# Substitutions in a minibinder against the Yersinia ruckeri alkaline proteinase inhibitor

The target was the alkaline proteinase inhibitor of *Yersinia ruckeri*.

Target sequence: SSLVLPKVGDLSGQWQLQLNVSGAKICDIELKNTPITPDLIWHASGDTDCLSQLLGSAPQGWRPTPDGIMLTDETGSAVAFFERAQNGYENTLPDDAGVIVLRRVQE

Starting binder: DSKERVVREFERELERFRRRYGVDEEDVRRLLREFVRELAELELGEAFVVKVGELRLSVYYGEDAYQFYLRYVPGGIVEFFEIPA

Structure prediction before any mutation:
Amino acid sequence: SSLVLPKVGDLSGQWQLQLNVSGAKICDIELKNTPITPDLIWHASGDTDCLSQLLGSAPQGWRPTPDGIMLTDETGSAVAFFERAQNGYENTLPDDAGVIVLRRVQE
Amino acid sequence: DSKERVVREFERELERFRRRYGVDEEDVRRLLREFVRELAELELGEAFVVKVGELRLSVYYGEDAYQFYLRYVPGGIVEFFEIPA
Repeated sequence: SSLVLPKVGDLSGQWQLQLNVSGAKICDIELKNTPITPDLIWHASGDTDCLSQLLGSAPQGWRPTPDGIMLTDETGSAVAFFERAQNGYENTLPDDAGVIVLRRVQE
Repeated sequence: DSKERVVREFERELERFRRRYGVDEEDVRRLLREFVRELAELELGEAFVVKVGELRLSVYYGEDAYQFYLRYVPGGIVEFFEIPA
């Protein structure tokens, strides 16, 4: 089916990451509208220690994709990919280790 | 035809991906068939997604290039590349 690429402005803002298990910490992350590399990578920032523990490294960038959001390092290499799902964006971990959910913070 | 070139270049990238991550050959063939079908209908500014087994492919047709996100799930394998339009 035919889709369109989401606009950066539609996805930018305050988000939270959480592993979908009981008692998991919530990591704050901001997806910024400020480019690192024009038309390719935008700035991401947040709780570096929390994000590093959850994702293996703290992302410094992000980009929209046709079916999700990719968090990246400053060069655009993938840190984690989150597929669009019913209640936000999801990264399914291997070996039944769970699902990391990326959700927008409600104001 | 620029789309014929895009198919040939994608085939090379897909074969490299298969070898690197040990992907099932039948799933690769199915993914390629679905890709060719979707690409034929794709207009500038549009995208599509293909899911075959554990493979995920997202393609966006931009002004300067087609953008590809080729993934193997679960496991977090993601490769991004562009093929000039």

All structures and binding outcomes described here were computed rather than measured.

## Trial 1: V49I + Y60E + Y69F

In the starting binder, the first parent, Val49 on strand 1 touched target Asp67, and Tyr60 on strand 2 touched target Leu5. Binder Tyr69, on strand 3, covered target Arg63, Thr65, Pro66 and Met70 and hydrogen-bonded to the arginine.

My guess from the prediction was that these substitutions strengthened binding slightly, and the variant became the parent. Ile49 also reached target Leu3 and Pro66, while Glu60 added target Pro66 and a salt bridge to Arg63. Phe69 covered the same patch without the hydrogen bond, which therefore seemed dispensable.

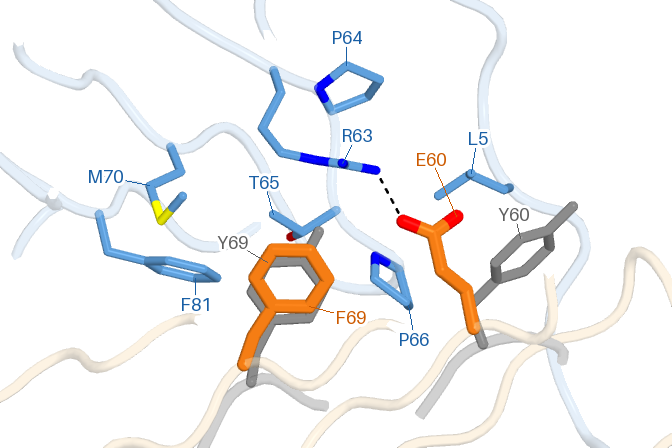
Y69F and Y60E near target Leu5, Arg63 and Pro66, with old side chains gray, new ones orange and target residues blue. These views use one predicted model apiece and draw its polar contacts as dashes; the description keeps to bonds found in a majority of the models.

## Trial 2: V59I + Q67F + V78M + E82M

Binder Gln67 hydrogen-bonded to target Arg63, and Val78 on strand 4 lay against target Ala78 and Phe81. Binder Val59 and Glu82 only grazed target Pro66 and Leu40, respectively.

Were this set adopted, the target would be expected to be held more weakly, so the parent stayed. Phe67 traded the hydrogen bond for contact with target Leu40, and Met78 left target Phe81 for Ala80. Binder Phe69 lost target Arg63 and Pro66, suggesting that bulkier neighbors had shifted its seat.

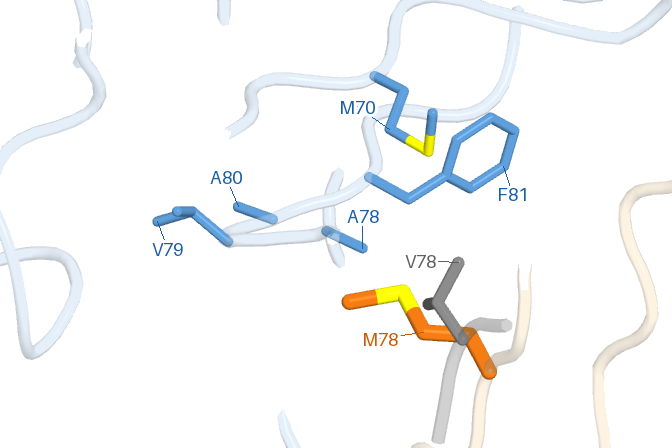
V78M beside target Ala78, Ala80 and Phe81.

## Trial 3: I49V + E60Y + E82R

Binder Ile49 touched target Leu3, Pro66 and Asp67, Glu60 paired with target Arg63, and Glu82 on strand 4 brushed target Leu40.

With these substitutions, the predicted interaction was essentially undisturbed, and the parent was kept. The two reversions surrendered their added contacts, but Arg82 met target Leu40 and binder Lys51 replaced Arg71 as the partner of target Glu83. Gains and losses may have cancelled.

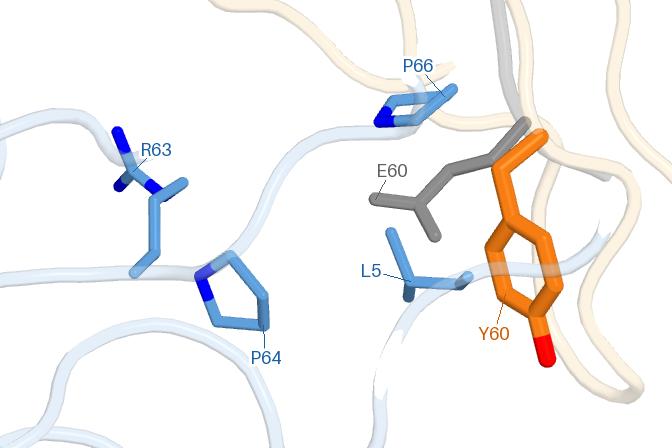
E60Y beside target Leu5, Arg63 and Pro66.

## Trial 4: F48Q + S58Q + Q67W

Binder Ser58, on strand 2, sat against target Pro66 and hydrogen-bonded to target Asp67. Gln67 bonded to target Arg63, while Phe48 skimmed target Ser1 and Pro66.

The effect on predicted binding was severely detrimental, and the set was dropped. No reliable complex emerged, so I could only suspect that glutamine and tryptophan were too large for their places.

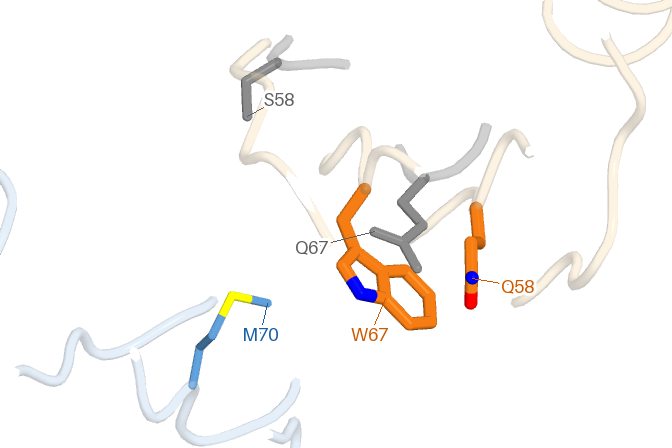
Q67W and S58Q near target Met70, with the old binder superposed on the new pose.

## Trial 5: E46L + A47M + F69T + R71K

On binder strand 1, Glu46 grazed target Leu3 and Ala47 touched target Pro66. On strand 3, Phe69 covered the patch around target Thr65, and Arg71 bridged target Asp67 and Glu83 while leaning on Phe81.

My reading of the prediction was that binding weakened greatly, and the parent stood. The binder's placement became uncertain. Threonine offers much less surface than a ring, and lysine spans two carboxylates less readily than arginine, so either could have contributed.

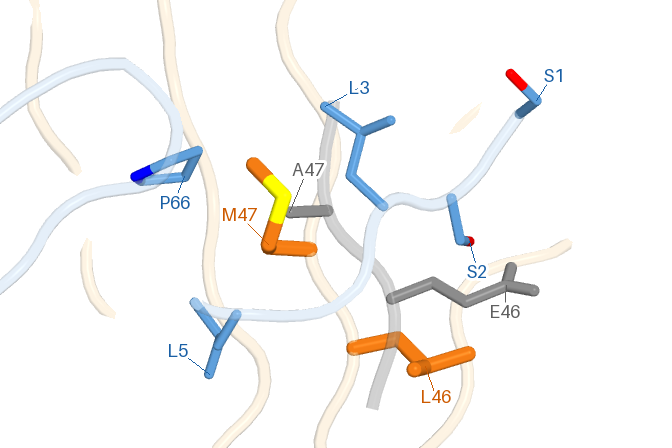
A47M and E46L near target Ser2, Leu3 and Pro66.

## Trial 6: A47W + F48A + S58F + V78W

Binder Ala47 and Ser58 both rested on target Pro66, which Phe48 hardly reached. Val78 lay against target Ala78 and Phe81.

Had these been adopted, the target would have been held far more weakly, by the prediction. No dependable pose was found. Three large rings replacing small side chains may have kept the sheet from approaching the target.

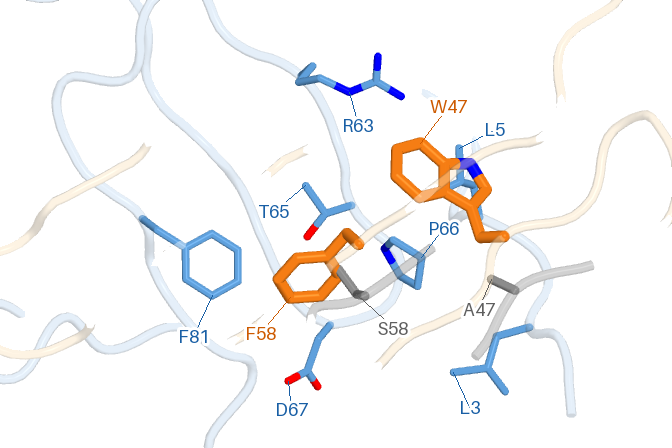
A47W and S58F around target Leu3, Pro66 and Asp67.

## Trial 7: L42Q + Q67S + E82M

Binder Leu42, in a loop, had no lasting target contact. Gln67 hydrogen-bonded to target Arg63, and Glu82 lay at the fringe of target Leu40.

Due to these substitutions, the modelled interaction was badly undermined, and they were discarded. There was no trustworthy pose to explain why. Losing Leu42 might have disturbed the binder's own packing.

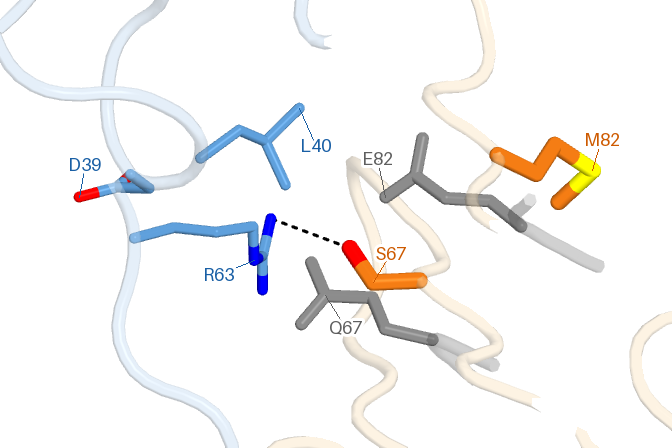
Q67S and E82M near target Asp39, Leu40 and Arg63.

## Trial 8: A47V + F69V

Binder Ala47 touched target Pro66, and Phe69 spanned target Arg63, Thr65, Pro66 and Met70.

The computed effect on binding was strongly detrimental, so the parent remained. Val47 made a backbone hydrogen bond to target Leu3 and added packing on Leu3 and Val4, but Val69 retained only target Thr65. Binder Ser58 and Glu60 also lost their polar links to the target. Removing the ring looked the likelier cause, although it was not tested alone.

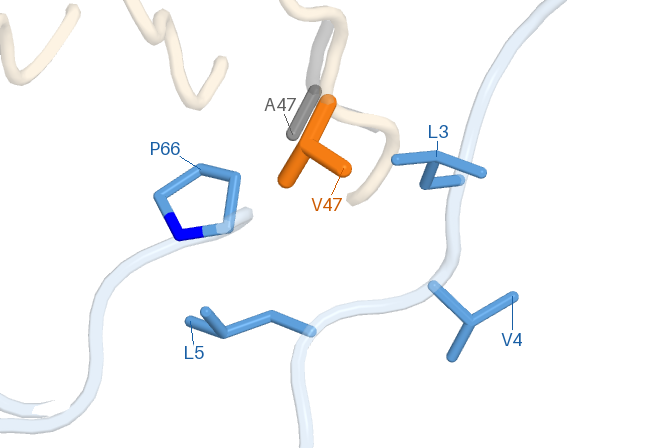
A47V against target Leu3, Val4 and Pro66.

## Trial 9: R71Y + V78K

Binder Arg71 formed salt bridges with target Asp67 and Glu83, and both it and Val78 touched target Phe81.

My guess, going by the calculation, was that this pair weakened binding drastically, and it was not kept. The docking was too uncertain to read. Tyrosine cannot supply those salt bridges, and lysine would bring charge to a nonpolar patch, so both were plausible culprits.

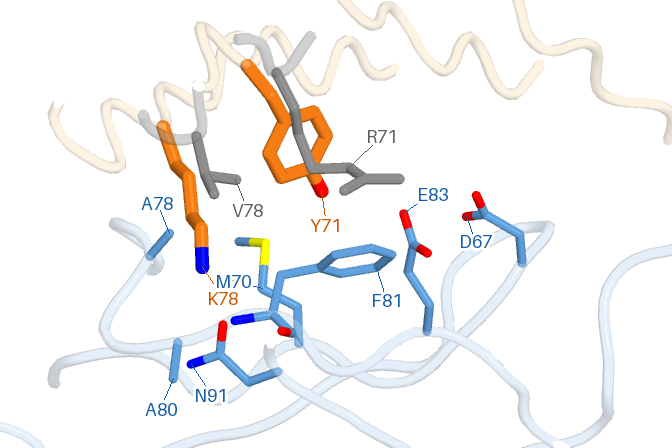
V78K and R71Y near target Asp67, Phe81 and Glu83.

## Trial 10: E60Y + F69Y + F80Y

Binder Glu60 paired with target Arg63, Phe69 lay against that same arginine, and Phe80 on strand 4 touched target Leu40 and Met70.

Were the three tyrosines adopted, a weaker hold on the target would be expected, so the parent stayed. The salt bridge disappeared, Tyr69 and Tyr80 both hydrogen-bonded to target Arg63, and Tyr80 left target Leu40 and Met70. The new hydrogen bonds apparently did not repay the lost contacts.

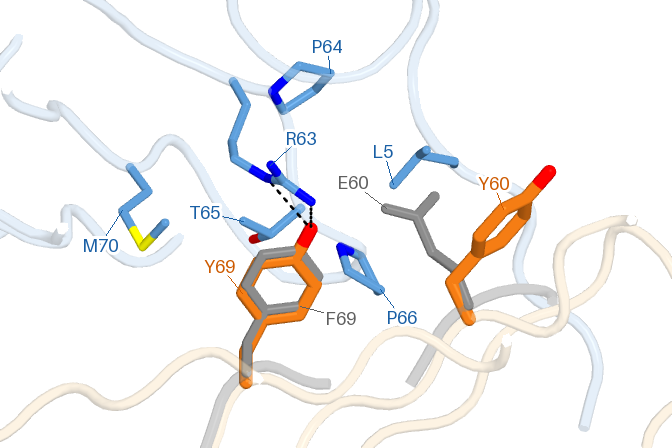
F69Y and E60Y beside target Leu5, Arg63 and Met70.

## Trial 11: E60Y + Q67L + G75L

Binder Glu60 and Gln67 both made polar contacts with target Arg63, while Gly75, in a loop, just reached target Pro94.

Due to these substitutions, the predicted interaction was reinforced, and this became the parent. Leu67 settled on target Leu40, Tyr60 kept only target Leu5, and Leu75 made no persistent contact. Binder Lys51 paired with target Glu83, and Phe80 gained target Arg63. Since E60Y had also appeared in neutral and unfavorable sets, I suspected the hydrophobic contact at position 67, without excluding an effect on the loop.

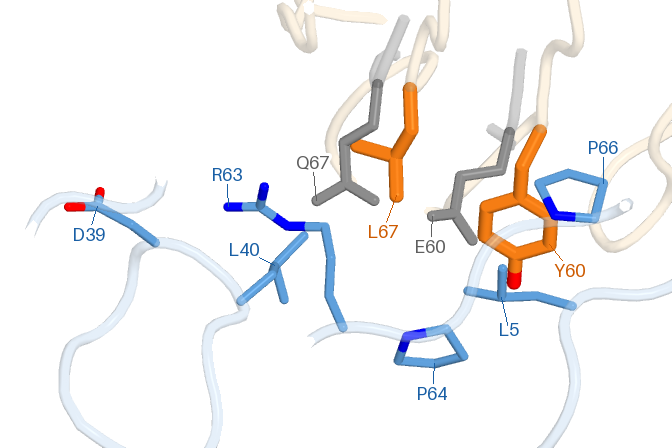
E60Y and Q67L near target Leu5, Leu40 and Arg63.

## Trial 12: E15R + F80M

Binder Glu15, on helix 1, had no regular target contact, whereas Phe80 rested on target Arg63 and Met70.

The effect on predicted binding was favorable, and both were carried forward. Met80 lay against target Leu40 and Met70, while Arg15 stayed out of the interface. A flexible nonpolar chain probably suited those two hydrophobic partners, though the helix's change in charge could also have mattered.

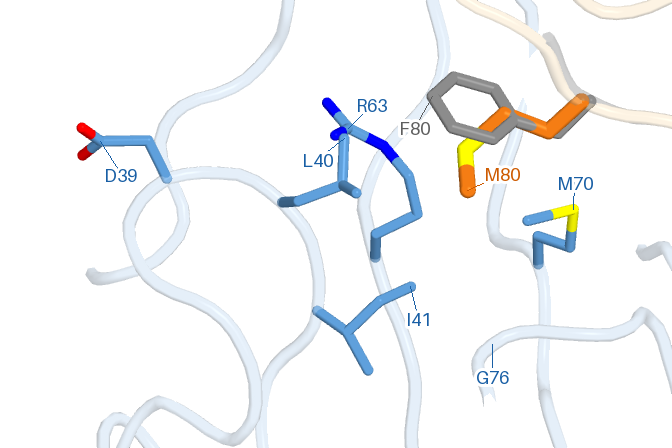
F80M among target Leu40, Arg63 and Met70.

## Trial 13: S58R + F69L + R71Y + P74I

Binder Ser58 and Arg71 both engaged target Asp67, Phe69 covered the patch around target Thr65, and loop residue Pro74 brushed target Pro94.

I took the prediction to mean much weaker binding, and the parent was retained. No convincing arrangement of the two chains emerged. Changing both partners of target Asp67 along with the central ring probably removed too much at once.

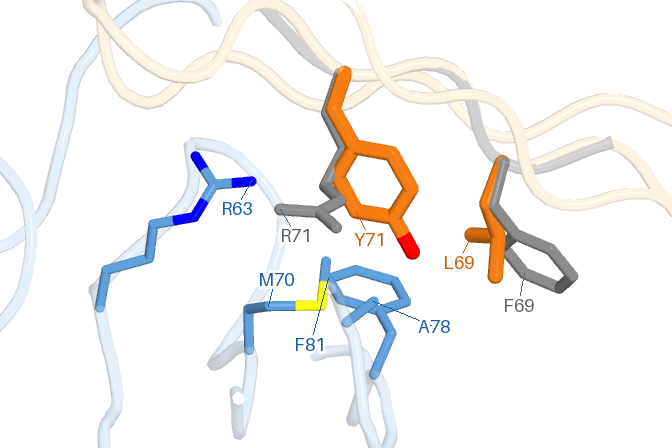
R71Y and F69L near target Arg63, Met70 and Phe81, with the old binder overlaid on the new pose.

## Trial 14: E46Y + V59L + L67Y

Binder Glu46 hydrogen-bonded to target Ser2, and Val59 grazed target Pro66. In this parent, Leu67 only skimmed target Leu40 and Arg63.

Had this set been adopted, the predicted hold on the target would have been weaker. Tyr46 touched target Ser2 and Val4 without the hydrogen bond, and Leu59 remained marginal. Tyr67 met target Leu40 as binder Met80 lost it, hinting that the ring displaced a useful neighbor.

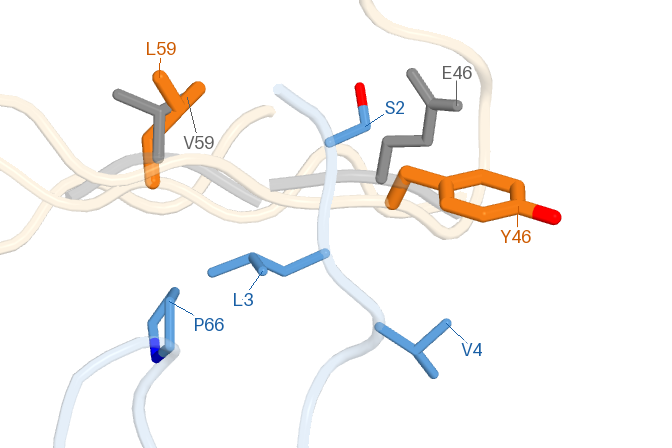
E46Y and V59L near target Ser2, Val4 and Pro66.

## Trial 15: D1V + L32Y + L70V + E82V

Binder Asp1 at the N-terminus, Leu32 on helix 2 and Leu70 on strand 3 had no consistent target contacts. Glu82 brushed target Leu40.

Due to these substitutions, the computed interaction was undermined, and the parent stood. None of the new residues engaged the target, yet binder Met80 lost target Leu40 and Met70. Altered packing within the binder may have reached the interface indirectly.

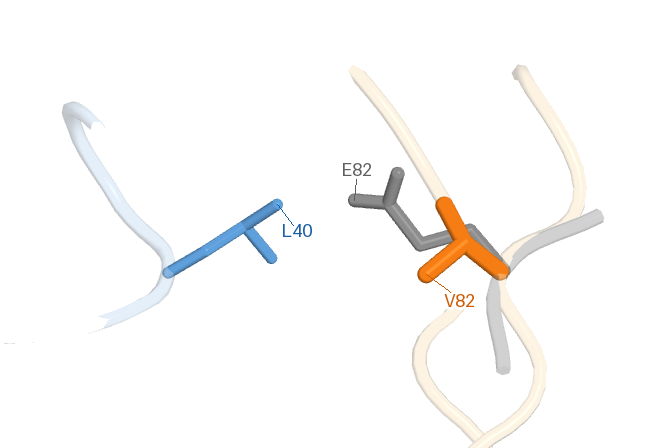
E82V near target Leu40.

## Trial 16: F69N + G76I

Binder Phe69 covered target Arg63, Thr65, Pro66 and Met70, and Gly76 on strand 4 scarcely reached target Pro94.

The effect on modelled binding was severely detrimental, and the pair was dropped. Ile76 gained packing against target Pro94, but Asn69 kept only target Thr65, and binder Val78 lost target Phe81. The resemblance to Val69 in trial 8 argued that this site needed a broad ring.

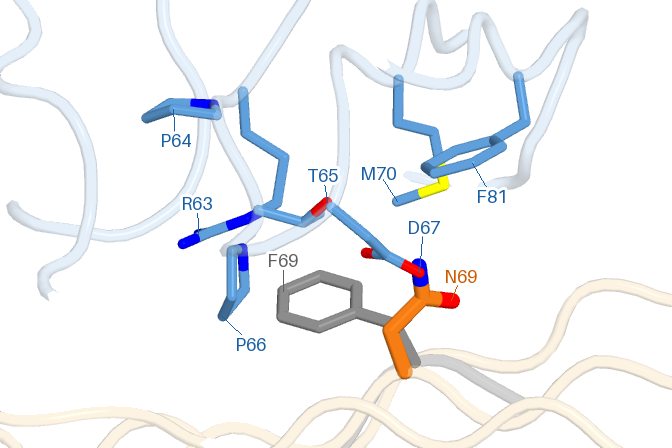
F69N facing target Arg63, Thr65, Pro66 and Met70.

## Trial 17: E13K + V23A + E34R + E82V

Binder Glu13 and Glu34, on the helices, and Val23, in a loop, lay outside the interface. Glu82 grazed target Leu40.

My guess from the prediction was that binding was left about unchanged, and the parent was kept. Val82 remained peripheral, although binder Met80 lost target Leu40. Tolerance of E82V here pointed to the other substitutions as the trouble in trial 15.

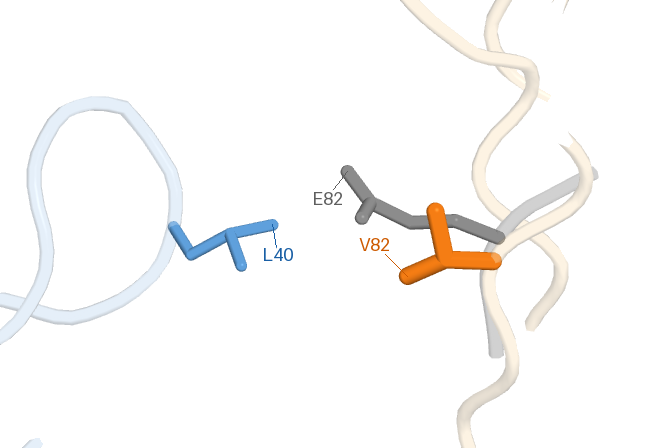
E82V alongside target Leu40.

## Trial 18: R20K + E54D + D64E + G76N

Binder Arg20 on helix 1 and loop residues Glu54 and Asp64 made no sustained target contact. Gly76 lay just within reach of target Pro94.

With this set adopted, the target was expected to be held slightly more tightly, and the variant became the parent. Asn76 rested on target Pro94 and hydrogen-bonded to target Asn91, while binder Val78 lost target Ala78. As the only new residue touching the target, the asparagine was the likeliest contributor, though it was not isolated.

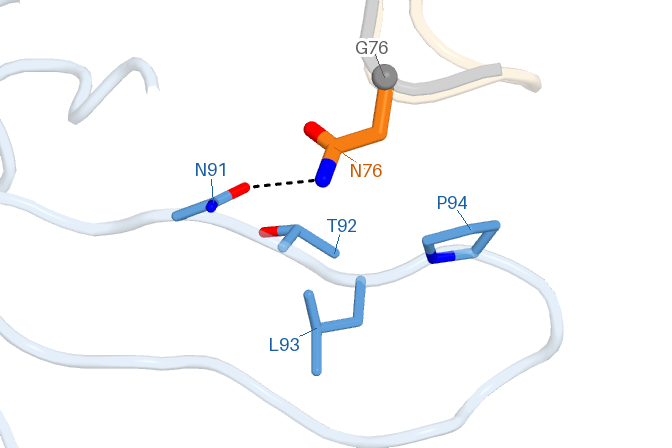
G76N beside target Asn91 and Pro94.

## Trial 19: Y60E + Y66F

Binder Tyr60 touched target Leu5, and Tyr66 on strand 3 had no stable target contact.

The predicted interaction was largely undisturbed by this pair, so the parent remained. Glu60 kept target Leu5 and recovered target Pro66 and the Arg63 salt bridge, while Phe66 stayed uninvolved. The charge pair may have earned little more than it cost in lost hydration.

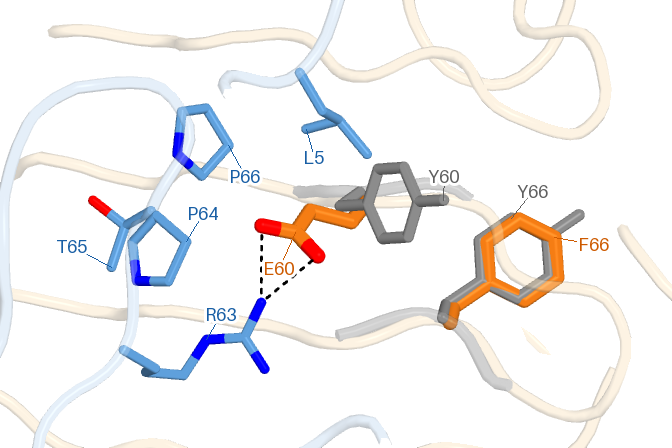
Y60E and Y66F with target Leu5, Arg63 and Pro66.

## The final design and what the target favored

The best design came from trial 18. Its predicted binding was far better than that of the starting binder, and its interface was modelled with confidence. It carried E15R + R20K + V49I + E54D + D64E + Q67L + Y69F + G75L + G76N + F80M.

Final binder: DSKERVVREFERELRRFRRKYGVDEEDVRRLLREFVRELAELELGEAFIVKVGDLRLSVYYGEEAYLFFLRYVPLNIVEMFEIPA

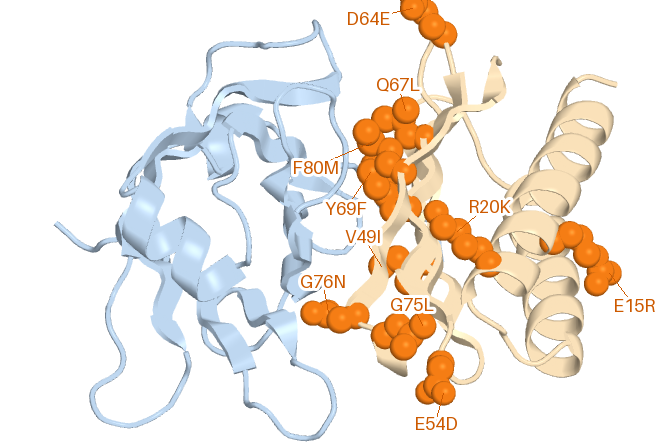
The final complex, with the target pale blue, the binder pale orange and side chains that differ from the start as orange spheres.

The predictions favored a binder sheet centered on an aromatic ring at position 69, covering target Arg63, Thr65, Pro66 and Met70. Phenylalanine served without a hydroxyl. Nearby, they favored small binder residues, Ala47 and Ser58, against target Pro66, the first bonding to the backbone of target Leu3 and the second to target Asp67. Binder Ile49 extended that packing. Positive charge suited the target's acidic residues, with binder Arg71 bridging target Asp67 and Glu83, and Lys51 also meeting the latter.

Over target Leu40, Met70 and Phe81, the preferred binder side chains were nonpolar and nonaromatic: Leu67, Val78 and Met80. At the edge, binder Asn76 offered a hydrogen bond to target Asn91, while position 60 accepted either tyrosine or glutamate against target Leu5.

The predictions disfavored sets that removed the ring at binder position 69, replaced Arg71, enlarged residues 47, 58 or 78, or put an aromatic residue at 67. Because substitutions always came in groups, each preference remained an inference, best supported for the ring at 69.